Shaping a nanobody against a Bacteroidota alpha-ribazole phosphatase

A helix-borne methionine lies at the heart of this site on alpha-ribazole phosphatase from Bacteroidota. Its surroundings offer a binder two kinds of surface: a hydrophobic patch built around tryptophans, and a stretch that mixes phenylalanines with glutamines and aspartates.

Target sequence: MEIYLVRHTETVCEKGICYGQADVQIKPNYLSIFESIKNQIPKGAIVYSSSLKRCTILANYISSENYKTDSRLMEMNFGDWELKKWNDISLETMNPWMQDFVNVSVPNGESFIQLHKRVVSFLNDLKQSNSSNPVVIITHAGVIRSVLCQIYNLPLQDAFQYKVDFGEVKKIKL

Starting nanobody: QVQLVESGGGLVQPGRSLRLSCAASGYKLHAYNLAWYRQAPGKQRELVASIFIYEFGFYADSVKGRFTISRDNGKNTVYLQMNSLKPEDTAVYYCNVGSRDYWGQGTQVTVSS

The predicted pose of the binder on its target:
Amino acid sequence: MEIYLVRHTETVCEKGICYGQADVQIKPNYLSIFESIKNQIPKGAIVYSSSLKRCTILANYISSENYKTDSRLMEMNFGDWELKKWNDISLETMNPWMQDFVNVSVPNGESFIQLHKRVVSFLNDLKQSNSSNPVVIITHAGVIRSVLCQIYNLPLQDAFQYKVDFGEVKKIKL
Amino acid sequence: QVQLVESGGGLVQPGRSLRLSCAASGYKLHAYNLAWYRQAPGKQRELVASIFIYEFGFYADSVKGRFTISRDNGKNTVYLQMNSLKPEDTAVYYCNVGSRDYWGQGTQVTVSS
Repeated sequence: MEIYLVRHTETVCEKGICYGQADVQIKPNYLSIFESIKNQIPKGAIVYSSSLKRCTILANYISSENYKTDSRLMEMNFGDWELKKWNDISLETMNPWMQDFVNVSVPNGESFIQLHKRVVSFLNDLKQSNSSNPVVIITHAGVIRSVLCQIYNLPLQDAFQYKVDFGEVKKIKL
Repeated sequence: QVQLVESGGGLVQPGRSLRLSCAASGYKLHAYNLAWYRQAPGKQRELVASIFIYEFGFYADSVKGRFTISRDNGKNTVYLQMNSLKPEDTAVYYCNVGSRDYWGQGTQVTVSS
């Protein structure tokens, strides 16, 4: 099964703002970037998207409203840290998570292993669909890193070895 | 064989500056959170500064505004710029890769008039 992983385009959030499941918008003037992304994916692909608006706007453009949303494709829930400046979060609160982001949850949020479990659940369902068509997944950096760790058998603590840029398209096989 | 090697320590007068370096071999630093710790004689090791994978630095209150953590991924090196040094900054300084619990042997910083 051919899969195209797509990260949403750049958001309106200022540099240094923490966001995961907060439903932030993308920067204006996205049409040329969307067209470039559309040209990188095969015609007739089945389109899945995170339910967050920064992803569904791209999904709608690519698929002409013919896409499916799945909440398992949402970014990490950063809980109490959502929409705060990273530099405003105390070192005391931040450090346990910085030492072990895989197993330590953000306060009232997720850990990376919790995100990984819901992403693997989605991949298992996708595998069982046994689609002959290419699949496009429009999602977020954390989810893409989780998928790549699963596919290439990389430990989750090493997930940031995968660079994932805004608007980037990665082709993989499932 | 992963090695972390700290350097740049020394004896300096109060108010002066030092830049510590931590070079890694056998391991790529760019994908991990990095930290500097220090330990003064008879005291517990304390966190001084951390740099998050996304280049955001975090600092203990005692060093905010004076110390800056940074990294150069091309040189596989993390730095600690220490300005306006005080006698209480005297310690052995260690770099650390938190998620892997890797530590260097340390570099001595002595601030004395």

Every structure and binding effect described here is predicted by computation, not measured. Residues are numbered sequentially along each chain, not by an antibody scheme. All swaps are in the binder, in its CDR loops, and each design is built on and compared with the incumbent, the best design so far.

What happens when CDR2 takes F52L and G57L together?

Result: Predicted affinity is about the same, and the starting design stays. Phe52 rests against target Trp86, Trp97 and Met98; leucine trades Trp97 for Met94, apparently serving much the same hydrophobic role. Position 57 only grazes target Asn87 either way. Binder Tyr37 gains hydrogen bonds to target Asn95 and Gln99, while binder Phe58 leaves Met98.

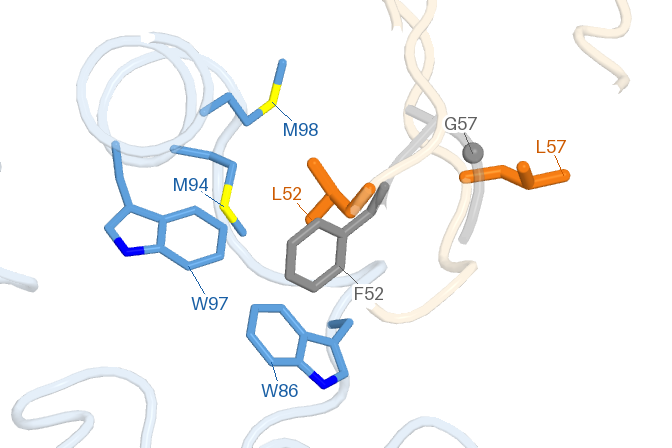
F52L and G57L, with old side chains gray, new ones orange, and target Trp86, Met94, Trp97 and Met98 blue. Throughout, dashed lines are the polar contacts of just the one model drawn; the text counts only contacts that most of the models share.

How does I51V in CDR2 fare alongside R100Y in CDR3?

Result: The pair is predicted to weaken binding and is dropped. Arg100 forms a salt bridge with target Asp158, whereas tyrosine hydrogen-bonds to it and lies against both it and Gln157. Shortening Ile51 removes a faint touch on target Met98. Either swap could be responsible.

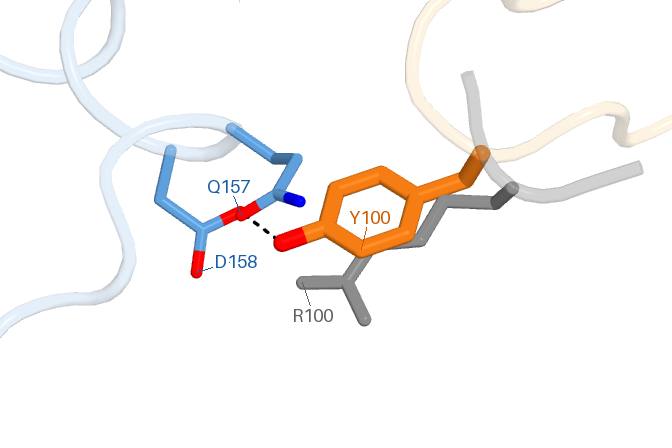
R100Y beside target Gln157 and Asp158.

What if three aromatics grow, through Y32W in CDR1 and F52Y and F56Y in CDR2?

Result: Predicted affinity falls, so none is kept. The complex cannot be modelled with confidence, leaving the new contacts unknown. Tryptophan lacks the hydroxyl of Tyr32, a residue that hydrogen-bonds to target Asp158 and Gln161. That is a plausible cost, but both altered CDR2 rings also contacted the target, around Trp86.

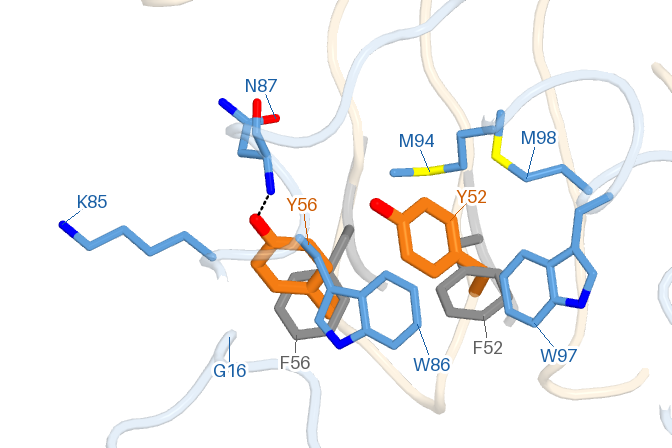
F56Y and F52Y with target residues including Gly16, Trp86, Trp97 and Met98.

What comes of Y32L, I51L and N96A, one swap in each CDR?

Result: This design is predicted to bind far worse and is discarded. No reliable placement on the target emerges. In the incumbent, Ile51 and Asn96 only brush target Met98 and Gln99, so suspicion falls on Leu32, whose side chain cannot hydrogen-bond. The other swaps might also disturb the shape of the loops.

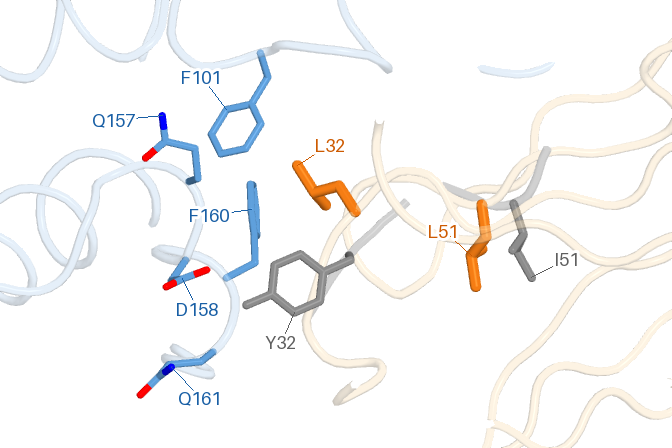
Y32L and I51L with target Phe101, Gln157, Asp158, Phe160 and Gln161.

What does S99I in CDR3 do alone?

Result: It is predicted to strengthen binding and makes a new incumbent. Serine scarcely reaches target Gln99, while isoleucine settles against target Asp100, Phe101 and Gln157. The branched hydrocarbon probably covers surface that serine leaves unused. Elsewhere, binder Phe56 picks up target Asn87, and binder Tyr54 loses its packing against target Phe160.

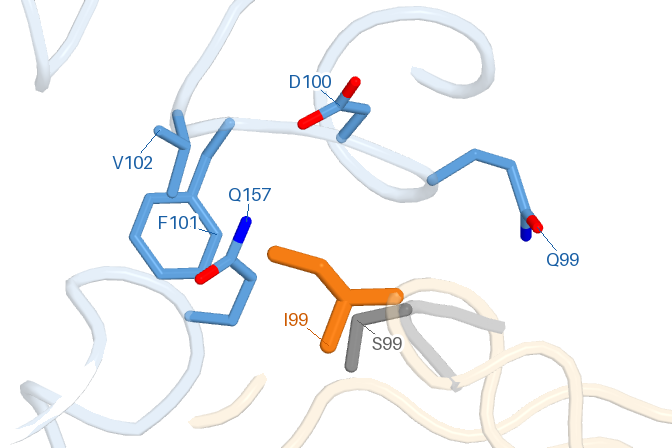
S99I among target Gln99, Asp100, Phe101, Val102 and Gln157.

How does the calculation treat N33S in CDR1?

Result: The swap is disfavored, and Asn33 stays. Asparagine both leans on target Met98 and hydrogen-bonds to its backbone. Serine is also polar but hardly touches that residue, which suggests that reach matters here. Binder Phe52 and Phe56 also lose contact with target Trp86 and Asn87, respectively.

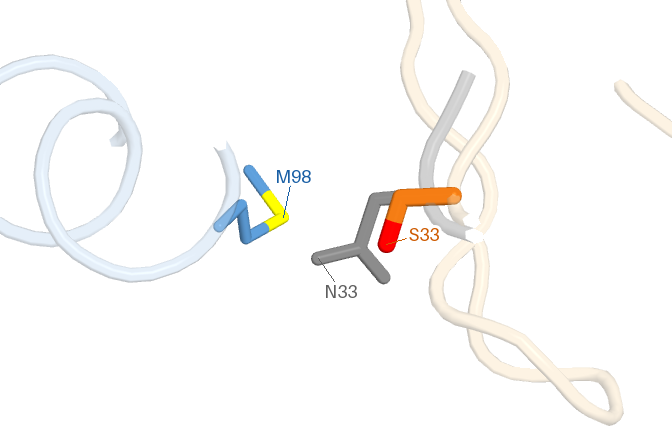
N33S next to target Met98.

What follows when I99W puts a larger side chain in CDR3?

Result: Binding is predicted to weaken, so isoleucine remains. Tryptophan keeps target Gln157 but gives up Asp100 and Phe101, and CDR2 sheds contacts with target Trp86, Asn87 and Leu91. A broad, rigid ring seems to fit this spot less well than a compact, branched chain.

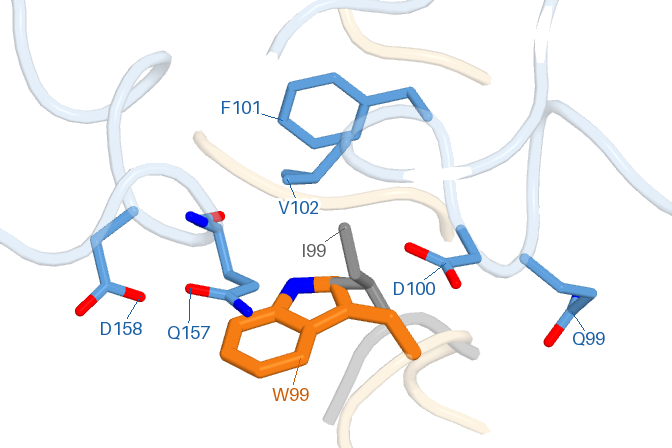
I99W with target residues including Asp100, Phe101 and Gln157.

Where do F52L and F58Y in CDR2 lead when joined by R100Y?

Result: Predicted affinity holds roughly level, and the incumbent stands. Tyr58 adds hydrogen bonds to the backbone of target Ile89 and Leu91, but Leu52 lacks the old ring's contacts with target Trp86 and Trp97. Tyr100 replaces the salt bridge to target Asp158 with a hydrogen bond. The nanobody also shifts, costing its Ala31 its packing and its Tyr32 the bond to Asp158, so gains and losses may cancel.

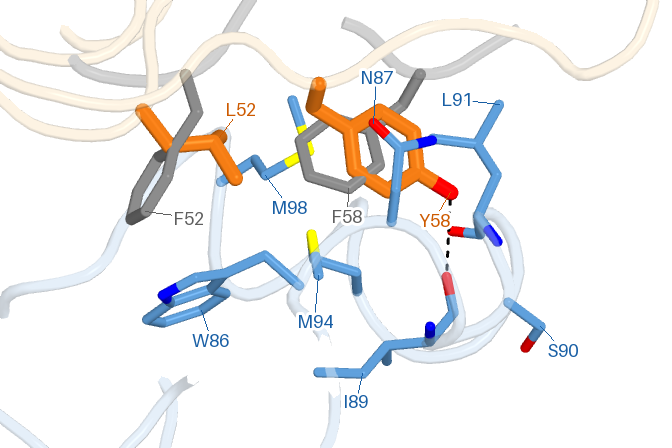
F58Y and F52L with target residues including Trp86, Ile89, Leu91 and Met98.

What is the effect of A31D in CDR1?

Result: It is computed to be unfavorable and is not kept. Ala31 tucks against target Phe160 and Gln161; aspartate exchanges that fit for a salt bridge with target Lys163. A charged group is costly to pull out of water, and the new pairing probably fails to repay both that cost and the lost packing.

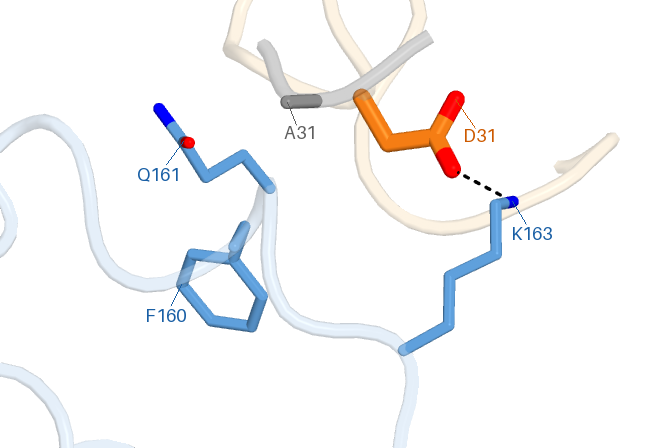
A31D near target Phe160, Gln161 and Lys163.

How do H30W in CDR1 and F52Q in CDR2 work together?

Result: The design is predicted to bind worse and is set aside. His30 merely skims target Phe160, while tryptophan lies against target Gln161 and Lys163. Gln52 retains target Trp86 and Met98 but loses Met94 and Trp97. The contacts do not reveal whether the added bulk or the lost ring is to blame.

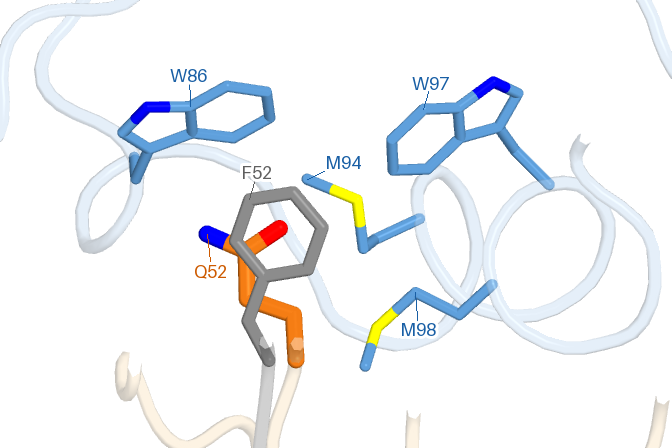
F52Q facing target Trp86, Met94, Trp97 and Met98.

What if CDR2 is trimmed by S50G and F58L?

Result: The calculation finds little difference, and neither swap is adopted. Gly50 loses most of serine's contact with target Met98. Leu58 holds target Leu91 and Met94 but no longer reaches Trp86 or Met98. A new hydrogen bond from binder Tyr37 to target Gln99 may offset these losses.

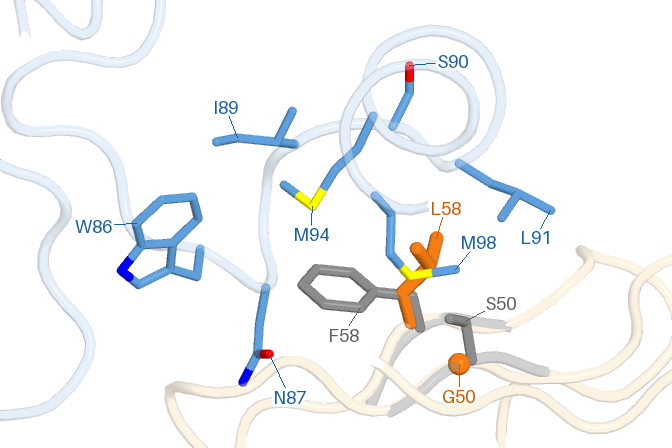
F58L and S50G with target residues including Trp86, Leu91, Met94 and Met98.

What do A31S and Y32T in CDR1 bring when combined with I99V?

Result: Predicted affinity falls sharply, and all three are dropped. Ser31 keeps its packing and adds hydrogen bonds to the backbone of target Phe160 and Gln161. However, Thr32 loses tyrosine's bonds to target Asp158 and Gln161, and Val99 retains only target Phe101. These two shortened side chains are the likely cause, though their shares cannot be separated.

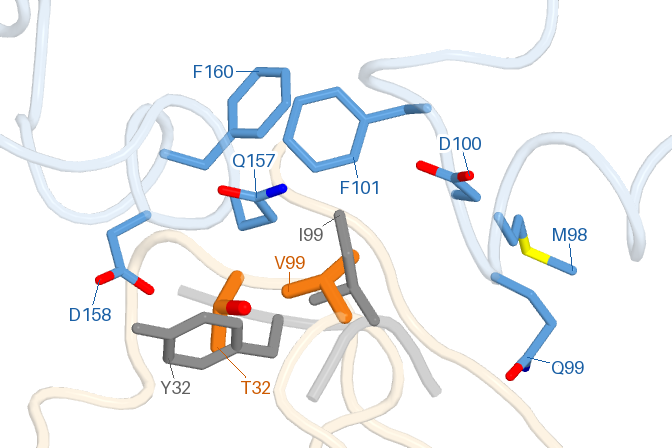
I99V and Y32T with target residues including Phe101, Gln157, Asp158 and Phe160.

What happens with F52N alone?

Result: Predicted binding is essentially unchanged, so the incumbent keeps its place. Phenylalanine spans target Trp86, Met94, Trp97 and Met98, while the small, polar asparagine touches only Met98. The ring apparently contributes less than its broad footprint suggests: a visible contact need not be a valuable one.

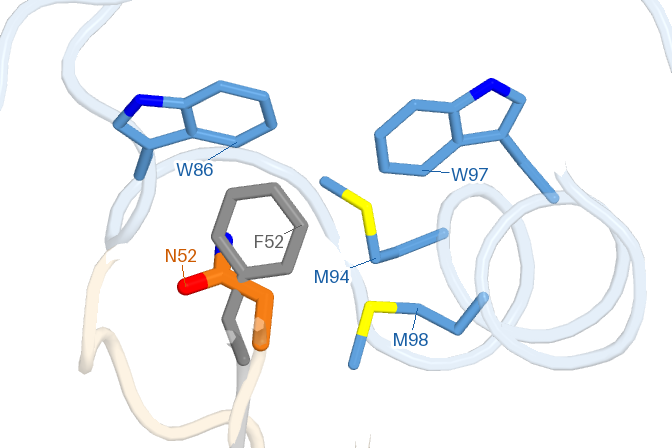
F52N beside target Trp86, Met94, Trp97 and Met98.

And what happens with Y32D alone?

Result: Binding is predicted to weaken greatly, and Tyr32 stays. Tyrosine presses against target Asp158 and hydrogen-bonds to it and to Gln161, whereas aspartate makes no lasting contact. It is probably too short, and may be repelled by Asp158. This isolates position 32 and fits the setbacks in designs carrying tryptophan, leucine or threonine there, none of which reproduces tyrosine's hydroxyl-tipped ring.

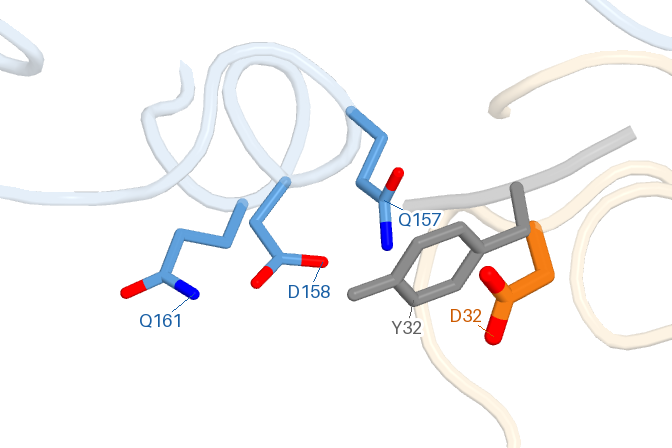
Y32D near target Gln157, Asp158 and Gln161.

How does a design with A31R, F52L and R100L compare?

Result: It is strongly disfavored by the calculation and goes no further. With no trustworthy model of the complex, only the old contacts offer clues. Arginine may crowd the spot where Ala31 meets target Phe160 and Gln161, and Leu100 can form no polar side-chain bond to target Asp158. F52L, tolerated in earlier combinations, is a weaker suspect.

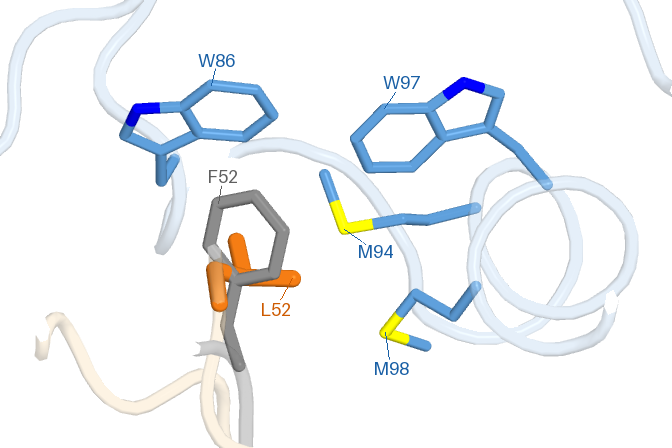
F52L with target Trp86, Met94, Trp97 and Met98.

What comes of pairing G98P with R100Y in CDR3?

Result: Predicted affinity rises, and both swaps join S99I in the incumbent. Proline sits against target Gln99, which glycine only grazed, and may also stiffen the loop. Tyr100 lies along target Gln157 and Asp158, with a hydrogen bond in place of the salt bridge. Binder Tyr37 bonds to target Gln99, and binder Tyr54 regains target Phe160. Earlier designs with R100Y did not improve, which hints at a role for proline, but neither swap is tested alone.

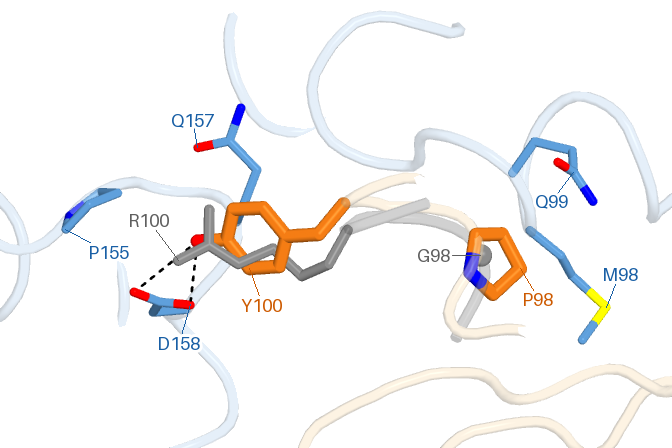
R100Y and G98P with target Met98, Gln99, Pro155, Gln157 and Asp158.

What about K28E in CDR1 together with F52N and F56Y?

Result: The trio is computed to be favorable and is carried forward. Tyr56 keeps the ring against target Gly16 and Trp86, loses Asn87, and adds a hydrogen bond to the Gly16 backbone. Asn52 again touches only target Met98, and position 28 has no stable contact before or after. Binder Tyr54 and Phe58 gain target Phe78 and Ile89, respectively. The new hydrogen bond is an appealing explanation, but the credit belongs to the set.

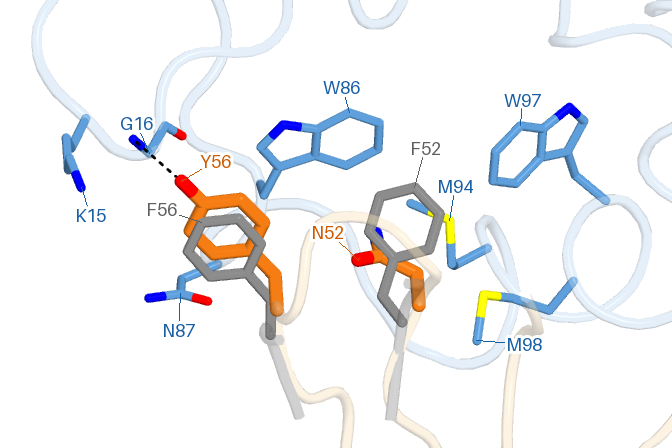
F56Y and F52N with target residues including Gly16, Trp86 and Met98.

What do L29V in CDR1 and D101N in CDR3 change?

Result: Predicted affinity stays about where it was, and neither swap is kept. Neither position engages the target steadily with its old or new side chain, which is consistent with the lack of effect.

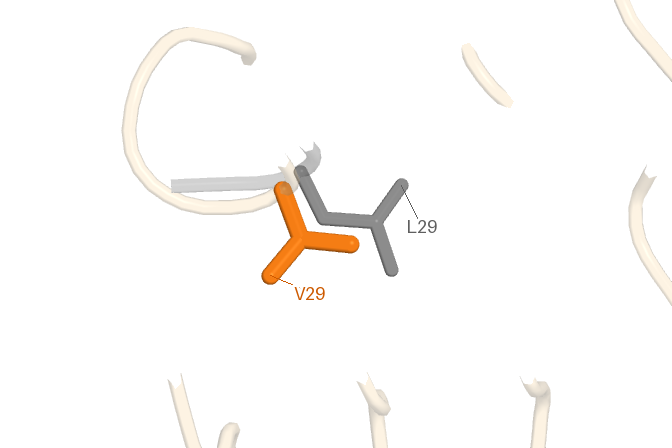
L29V, with no target residue close enough to be drawn.

The incumbent is now the overall best design, carrying K28E, F52N, F56Y, G98P, S99I and R100Y. It is predicted to bind far better than the start, and its interface is modelled with confidence.

Final nanobody: QVQLVESGGGLVQPGRSLRLSCAASGYELHAYNLAWYRQAPGKQRELVASINIYEYGFYADSVKGRFTISRDNGKNTVYLQMNSLKPEDTAVYYCNVPIYDYWGQGTQVTVSS

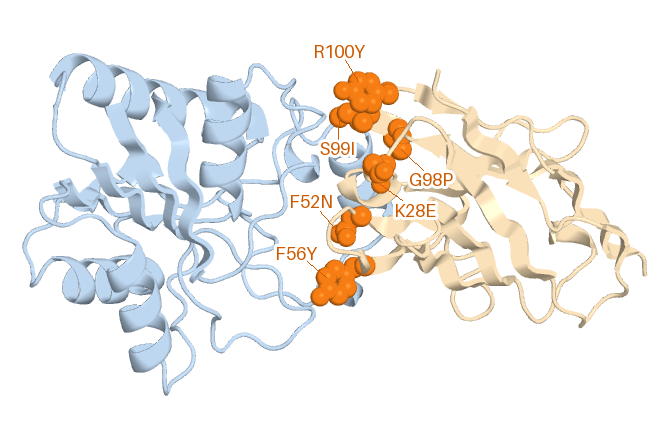
The whole final complex, with the target pale blue, the binder pale orange and side chains that differ from the start as orange spheres.

What, then, does this target want from a binder? In CDR1, the predictions favor a small Ala31 against target Phe160 and Gln161, Asn33 reaching the backbone of target Met98, and above all Tyr32 bonded to target Asp158 and Gln161. In CDR3, they favor a branched, medium-sized Ile99 against target Asp100, Phe101 and Gln157, flanked by the pairing of Pro98 on target Gln99 and Tyr100 on target Gln157 and Asp158.

In the favored design, CDR2 surrounds target Trp86 with the aromatics Tyr54, Tyr56 and Phe58, and Tyr56 also bonds to the target backbone. Position 52 accepts either phenylalanine or asparagine, and position 58 tolerates tyrosine or leucine in the combinations tried. The framework adds Tyr37 at target Gln99 and Leu47 at target Leu91 and Asn95.

The predictions argue against replacing binder Tyr32, shortening Asn33, placing a charge at position 31 or enlarging Ile99 to tryptophan. They also favor weighing any new hydrogen bond or salt bridge against the packing it displaces.